The surface this binder covered was a short stretch of helix and loop on a polyketide synthase from Mycobacteriales, where acidic and polar side chains lay beside a small hydrophobic patch. The binder was a 122-residue nanobody, which began by meeting this surface mostly through its CDR3 loop, with a little help from CDR2. Every structure and binding outcome here was predicted by computation, and none was measured.

Target sequence, possibly a single domain of the enzyme: MFKRRRAEGGRPPLTAAVLHGWLVEQIAERVNCSPADIDSAQPFENYGLDSRAAVQLSGKLEKLVEQRLSPAILFEYQTIDDLTVHLADRLQLSAR

Starting nanobody: QVQLQESGGGLVQAGGSLRLSCAKSGRSSSVNAMGWFRQAPGKEREFVAAIQLSSGNTNYADSVKGRFTILRDKGMNTAYLQMNSLEPEDTAVYYCAAGRYIVRKESFYKFWGQGTQVTVSS

The two are predicted to dock like this:
Amino acid sequence: MFKRRRAEGGRPPLTAAVLHGWLVEQIAERVNCSPADIDSAQPFENYGLDSRAAVQLSGKLEKLVEQRLSPAILFEYQTIDDLTVHLADRLQLSAR
Amino acid sequence: QVQLQESGGGLVQAGGSLRLSCAKSGRSSSVNAMGWFRQAPGKEREFVAAIQLSSGNTNYADSVKGRFTILRDKGMNTAYLQMNSLEPEDTAVYYCAAGRYIVRKESFYKFWGQGTQVTVSS
Repeated sequence: MFKRRRAEGGRPPLTAAVLHGWLVEQIAERVNCSPADIDSAQPFENYGLDSRAAVQLSGKLEKLVEQRLSPAILFEYQTIDDLTVHLADRLQLSAR
Repeated sequence: QVQLQESGGGLVQAGGSLRLSCAKSGRSSSVNAMGWFRQAPGKEREFVAAIQLSSGNTNYADSVKGRFTILRDKGMNTAYLQMNSLEPEDTAVYYCAAGRYIVRKESFYKFWGQGTQVTVSS
């Protein structure tokens, strides 16, 4: 019986879609709602994300993208949509 | 249990102004946001503005930015909606709402007032 093949070098490559979905899930978990209830065009602060929580999320994001990020990145790109576009461009992520 | 009471609605000519008030009574640890939704005849209720009680952070629908201002009192029991440059399209029943977050989706607001009519004539 063959095991399911895994991407070489470990986990699957990060894509813009995966990053976007991850951010939606982070916000949904924080506010204790379904991901379907998240409007990704709304500023993070509208979901109650204060400065400390924004820095915490940026730290989790650093681990996900495996690159150093400004602790202020969520203040520079204030929505899930804007942040995803920025990081996809900066990191040369595929759409999928 | 939280109760919300709107006041300040009425009839105004286009280009005019109105200020709505919403008084919150009762207590709930789940309330840190107050806001306004509106419903015109035959339309779905839509978000207007909200304010976070602890910080004063605000959120506005695009259609009202620059014309409407949401404010809160120091005691965090009253929210105000200053509506300037009113247009006939602003005619609606305005509902005060309260919840935890200042998001546009009404499902995030657990407590609602009875509504106050705003009518803008040409």

Positions are numbered straight along each chain, with no antibody numbering scheme. Each round was compared with the working design, the best one up to that point.

## Round 1: position 108

Changing F to V at position 108 made the binder's predicted binding far worse. This CDR3 phenylalanine had rested against the target's V31, C33 and D37, and the variant could not be placed reliably. In this starting arrangement, valine may have been too short to cover that patch.

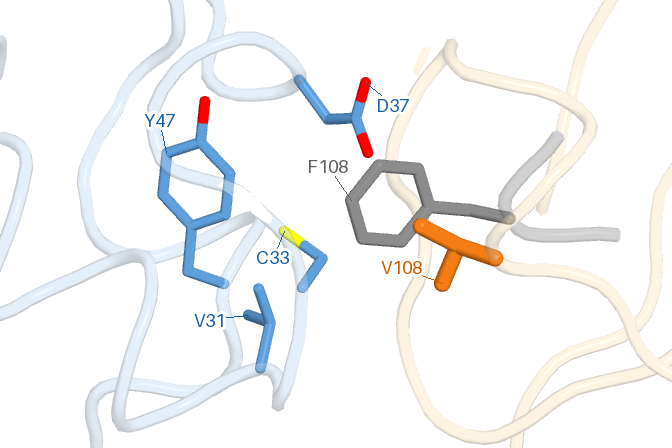
F to V at position 108 beside target V31, C33, D37 and Y47, with the old side chain gray, the new one orange and target residues blue. Throughout, dashed lines are the polar contacts of just the one model drawn; a bond that most other predictions lack is treated as absent in the text.

## Round 2: positions 102 and 103

Carrying I to R at position 102 and V to F at position 103, the binder formed a much weaker predicted interaction. Both CDR3 residues had leaned on the target's N46, with position 103 also meeting its Y47. No dependable complex emerged. Added bulk may have crowded the site, but neither substitution was tested alone.

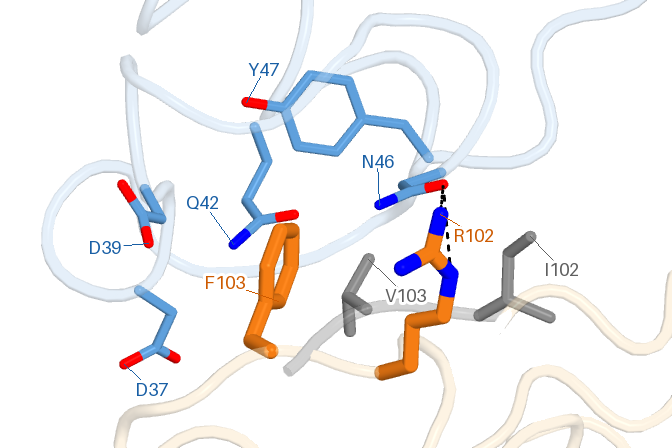
I to R at position 102 and V to F at position 103, near target D37, D39, Q42, N46 and Y47.

## Round 3: position 105

According to the prediction, K to M at position 105 made the binder worse at holding the target. The CDR3 lysine had lain against the target's D37 and formed a salt bridge with it. The variant's placement was uncertain, but methionine offers similar reach without the charge, so it probably suited this acidic spot less well.

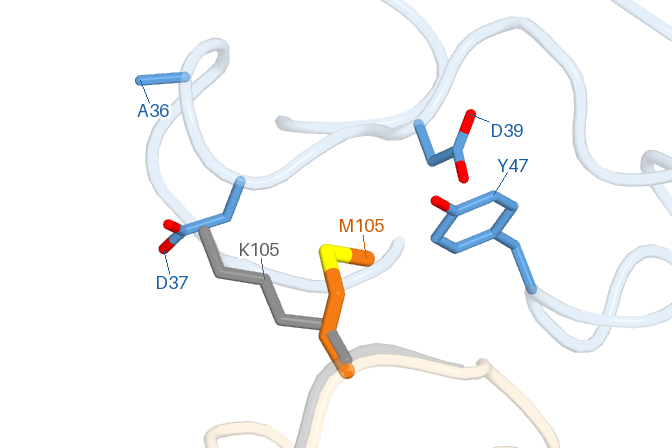
K to M at position 105, overlaid on the earlier pose near target A36, D37, D39 and Y47.

## Round 4: position 59

Comparing N to T at position 59 with the working design, the predicted advantage went to the working design. This CDR2 asparagine had hydrogen-bonded to the target's Q42. Threonine is polar too, but shorter and branched, and may have failed to reach that partner; the model did not settle on a position for the variant.

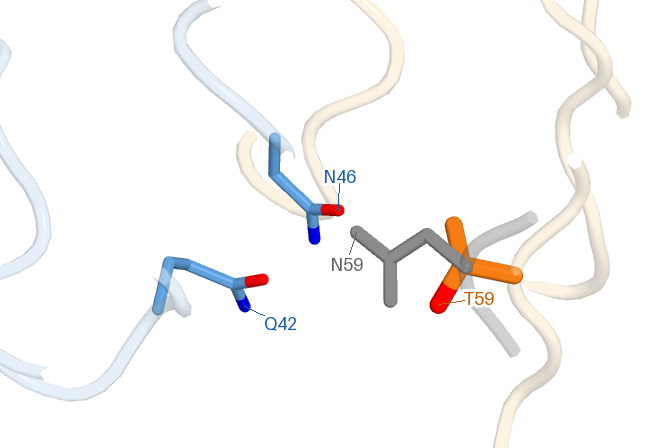
N to T at position 59, near target Q42 and N46.

## Round 5: positions 101 and 108

When Y to L at position 101 and F to H at position 108 were modeled, the complex was strongly destabilized. The binder's Y101 had covered the target's V31, Y47 and G48, with its F108 sharing V31. No trustworthy arrangement remained. Together, the substitutions plausibly removed too much hydrophobic surface.

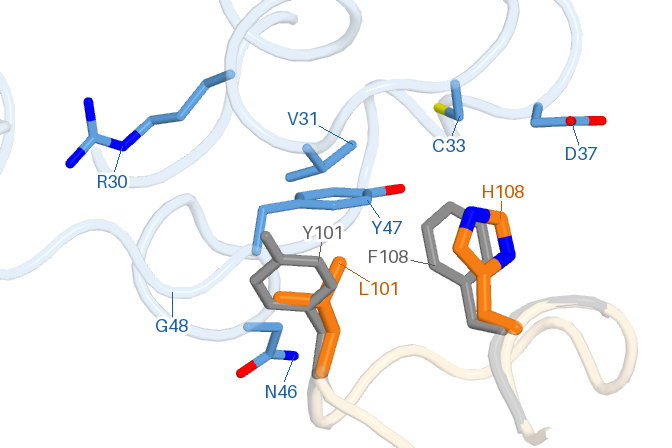
Y to L at position 101 and F to H at position 108, overlaid on the earlier pose near target V31, C33, D37, Y47 and G48.

## Round 6: positions 59 and 102

N to L at position 59 with I to D at position 102 rendered the binder far less potent in the prediction, with no clear binding mode. Leucine could not replace the side-chain hydrogen bond to the target's Q42. Aspartate, replacing a residue that had touched the target's N46, brought negative charge toward an already acidic surface. Either could have hurt.

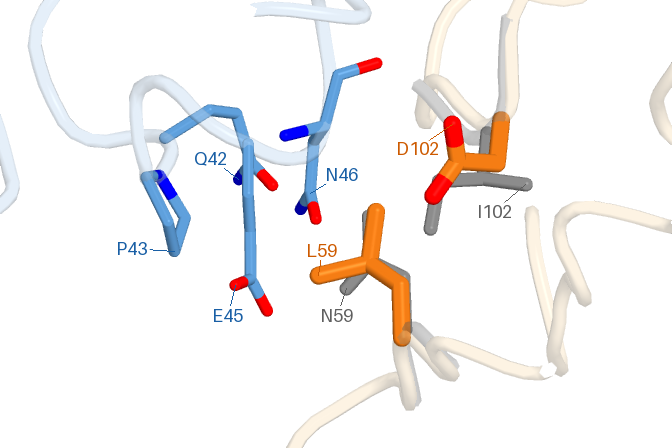
N to L at position 59 and I to D at position 102, overlaid on the earlier pose near target Q42, P43, E45 and N46.

## Round 7: position 104

With R to S at position 104, predicted binding was about the same. The CDR3 arginine had rested on the target's Q42, whereas serine only grazed its D39 and Q42. The binder's F108 also lost touch with target D37. Those contacts apparently mattered little here, and the starting sequence remained the working design.

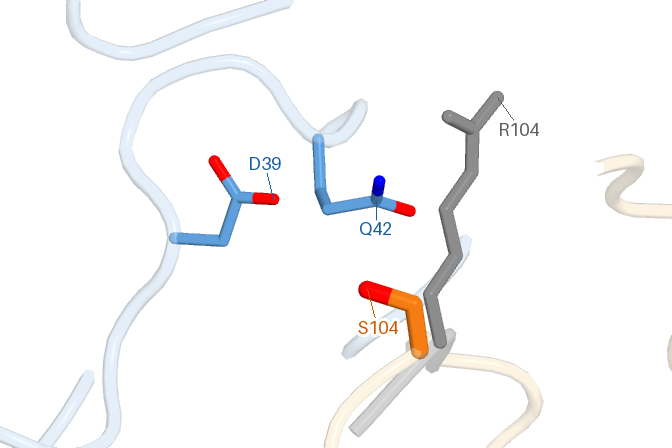
R to S at position 104, near target D39 and Q42.

## Round 8: positions 52 and 109

Carrying Q to R at position 52 and Y to W at position 109, the binder formed a stronger predicted interaction, and both substitutions entered the working design. In CDR2, the glutamine had only brushed the target's E45. Arginine lay against E45, formed a salt bridge with it, hydrogen-bonded to its backbone and touched target N46. Position 109 had no lasting contact before or after, making arginine the likelier cause, though it was not tested alone.

More of CDR2 engaged as well: the binder's S55 hydrogen-bonded to target E45, its N57 met target P43, and its T58 backbone bonded to target N46. Meanwhile, its K105 lost the salt bridge, and its F108 drew away from target V31 and D37.

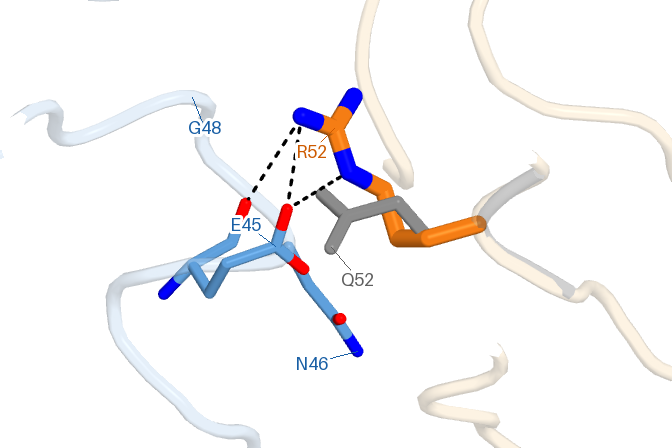
Q to R at position 52, with the old binder overlaid on the new pose, near target E45, N46 and G48.

## Round 9: positions 57 and 103

According to the prediction, N to A at position 57 with V to L at position 103 made the binder much worse at holding the target. The asparagine had touched the target's P43 and hydrogen-bonded to its E45, while the valine had met its Y47. The variant had no reliable placement. Alanine's lack of a polar group and leucine's different branching were both possible causes.

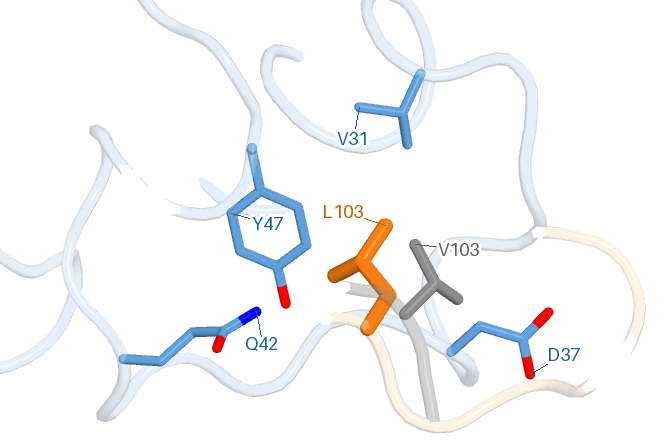
V to L at position 103, overlaid on the earlier pose near target V31, D37, Q42 and Y47.

## Round 10: positions 101, 102, 103 and 106

For Y to K at position 101, I to V at position 102, V to I at position 103 and E to A at position 106, the prediction heavily favored the working design. The binder's I102 had been making backbone hydrogen bonds to target Q42 and N46, while its E106 had no persistent contact. Replacing the ring over target V31 and Y47 with a charged chain was the most drastic change, but without a credible complex the blame could not be divided.

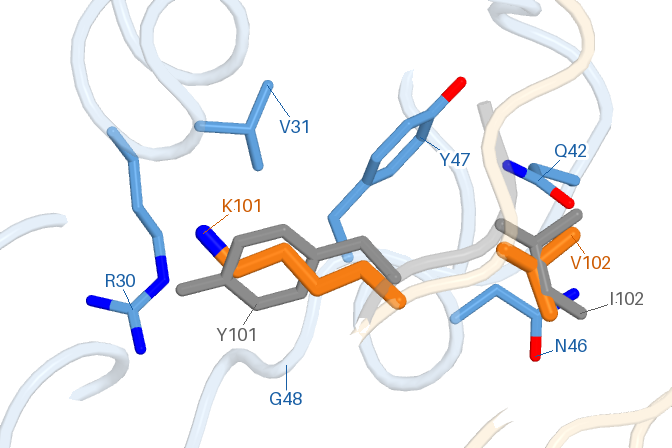
Y to K at position 101 and I to V at position 102, overlaid on the earlier pose near target V31, Q42, N46, Y47 and G48.

## Round 11: position 55

When S to D at position 55 was modeled, the complex was greatly destabilized and its geometry became uncertain. The CDR2 serine had hydrogen-bonded to the target's E45. Aspartate swapped a donor for a negative charge, which probably repelled that glutamate.

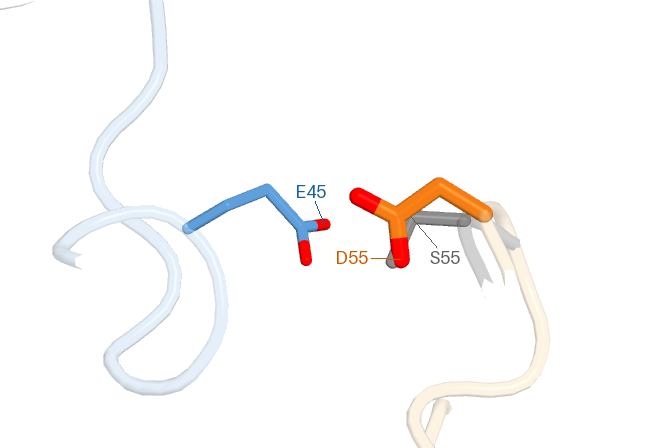
S to D at position 55, overlaid on the earlier pose near target E45.

## Round 12: position 57

N to G at position 57 rendered the binder less potent in the prediction. Contact with the target's P43 and the hydrogen bond to its E45 gave way to a faint touch on its N46. With no side chain, glycine had little to offer this polar surface and may also have loosened the loop.

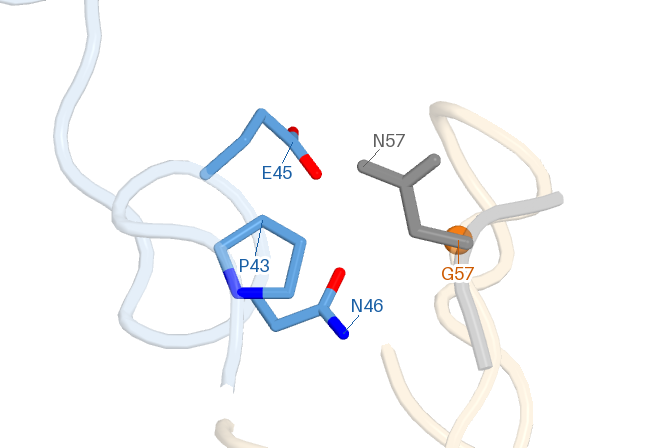
N to G at position 57, near target P43, E45 and N46.

## Round 13: position 57

Changing N to S at position 57 improved predicted binding, and serine joined the working design. It gave up the asparagine's contact with target P43 and hydrogen bond to target E45, instead nestling against E45 and hydrogen-bonding to target N46. The binder's K105 regained its salt bridge with target D37, although its R52 left N46. A compact side chain that could still hydrogen-bond seemed to fit best.

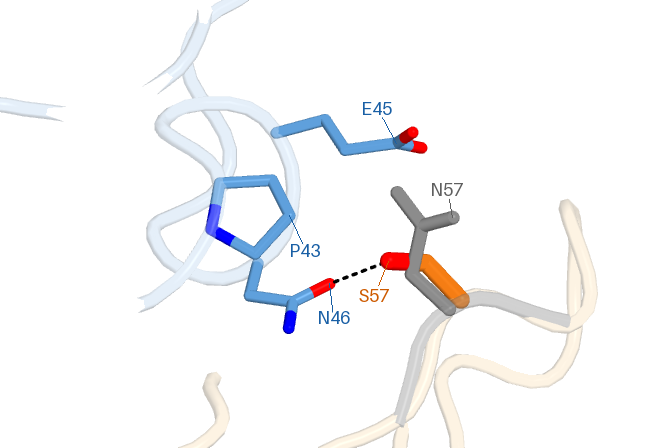
N to S at position 57, near target P43, E45 and N46.

## Round 14: positions 32, 103, 108 and 110

Carrying N to L at position 32, V to I at position 103, F to N at position 108 and K to D at position 110, the binder formed a stronger predicted interaction. All four were kept. Where valine had met only the target's Y47, isoleucine also reached its V31 and C33. That may explain why position 108 could now lose its ring and merely skim C33.

Binder positions 32, in CDR1, and 110 had no consistent contact either way. The binder's S57 added a hydrogen bond to target E45, and its R52 shifted from lying against E45 to lying against target N46. The gain belonged to the set, since isoleucine at 103 had also appeared in round 10's losing combination.

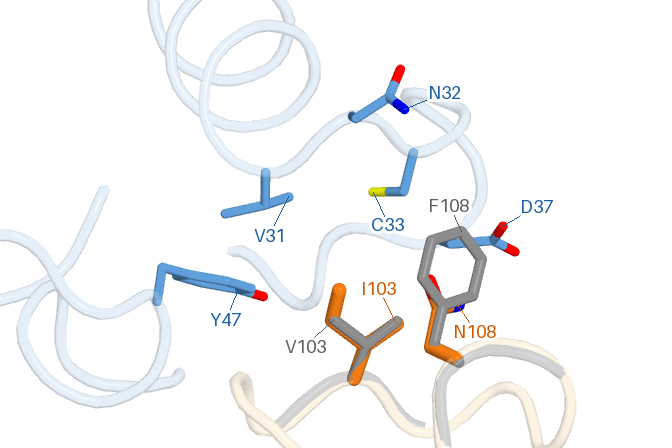
V to I at position 103 and F to N at position 108, near target V31, N32, C33, D37 and Y47.

## Round 15: positions 57, 58, 59 and 102

According to the prediction, S to R at position 57, T to V at position 58, N to L at position 59 and I to T at position 102 made the binder far worse at holding the target. These residues had supplied hydrogen bonds to the target's D39, Q42, E45 and N46, with positions 58 and 102 using their backbones. No convincing complex formed, perhaps because so much of that network was disturbed at once.

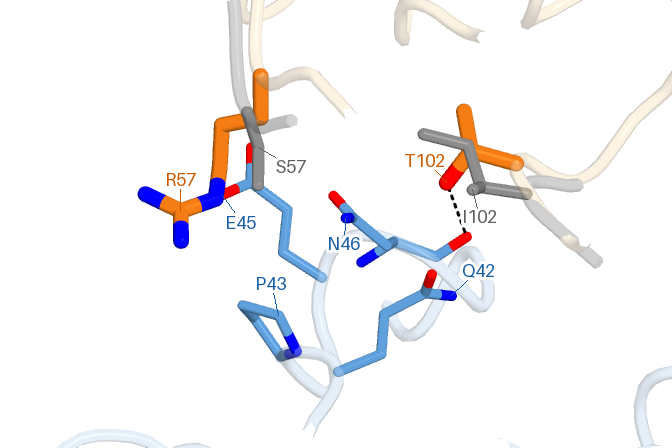
S to R at position 57 and I to T at position 102, near target Q42, P43, E45 and N46.

## Round 16: positions 57 and 101

With S to Q at position 57 and Y to F at position 101, the predicted advantage lay firmly with the working design. Phenylalanine kept the tyrosine's contacts with target V31, Y47 and G48. Glutamine lost the serine's hydrogen bonds and only glanced off target P43, E45 and N46. That pointed to an overlong side chain at 57, although the missing tyrosine hydroxyl could also have mattered.

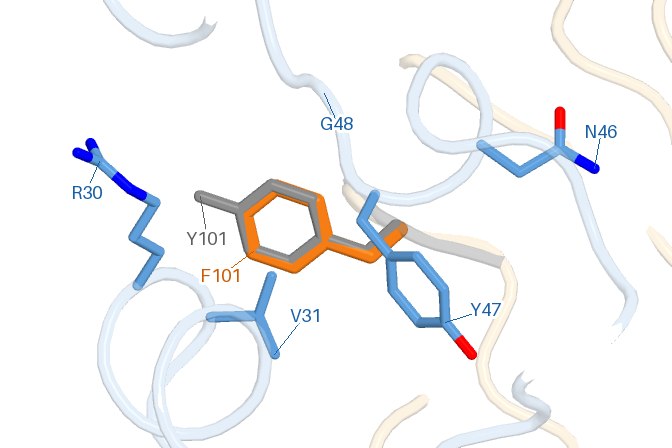
Y to F at position 101, near target R30, V31, N46, Y47 and G48.

## Round 17: positions 57 and 105

When S to Y at position 57 and K to Y at position 105 were modeled, the complex was severely destabilized, leaving no well-defined fit. One ring replaced the small hydrogen-bonding partner of target E45 and N46, and the other removed the charge paired with target D37. Crowding and lost attraction may both have contributed.

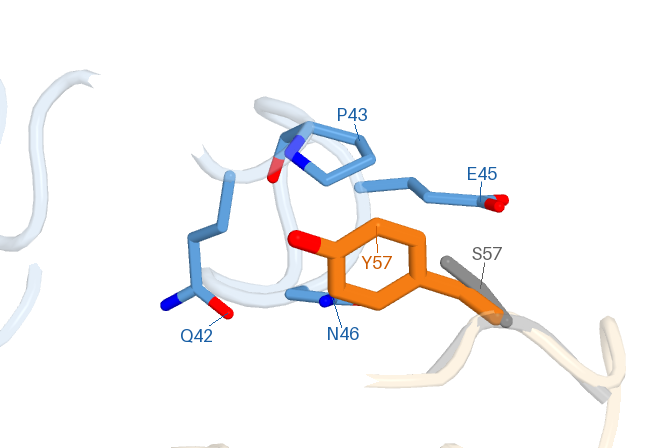
S to Y at position 57, overlaid on the earlier pose near target Q42, P43, E45 and N46.

## What this target wants

The best design was the one from round 14, which also carried the substitutions from rounds 8 and 13. Its predicted binding was far better than the start's, with moderate confidence in the modeled interface.

Final nanobody: QVQLQESGGGLVQAGGSLRLSCAKSGRSSSVLAMGWFRQAPGKEREFVAAIRLSSGSTNYADSVKGRFTILRDKGMNTAYLQMNSLEPEDTAVYYCAAGRYIIRKESNWDFWGQGTQVTVSS

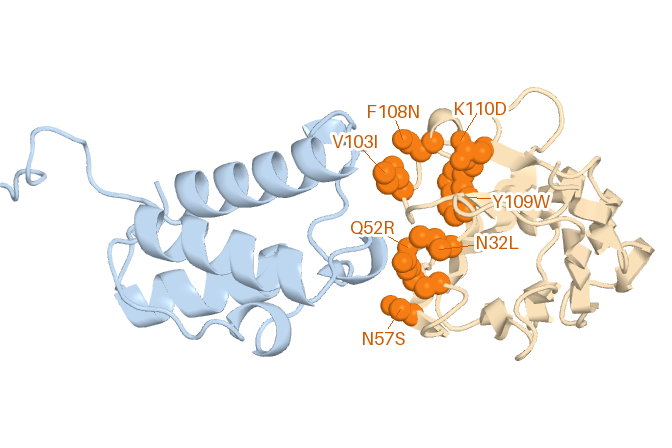
The whole final complex, with the target pale blue, the binder pale orange and side chains that differ from the start shown as orange spheres.

The predictions favored a polar CDR2 facing the target's D39, Q42, E45 and N46. That meant arginine at binder position 52, a small hydrogen-bonding serine at 57 and asparagine at 59, supported by backbone bonds from the binder's T58 and I102.

Over the target's V31, C33, Y47 and G48, they favored hydrophobic cover from tyrosine at binder position 101 and isoleucine at 103. The ring at 108 was dispensable in the combination that supplied that isoleucine. Lysine at binder position 105 suited target D37. The binder's R104 ended in a salt bridge with target D39, though replacing it earlier had made little difference.

The predictions argued against negative charge near target E45, against removing the charge at binder position 105, and against threonine at 59 or glycine at 57. Large side chains at 57 and replacements at 101 or 102 also fared badly, but only ever in combinations, so those warnings are less certain.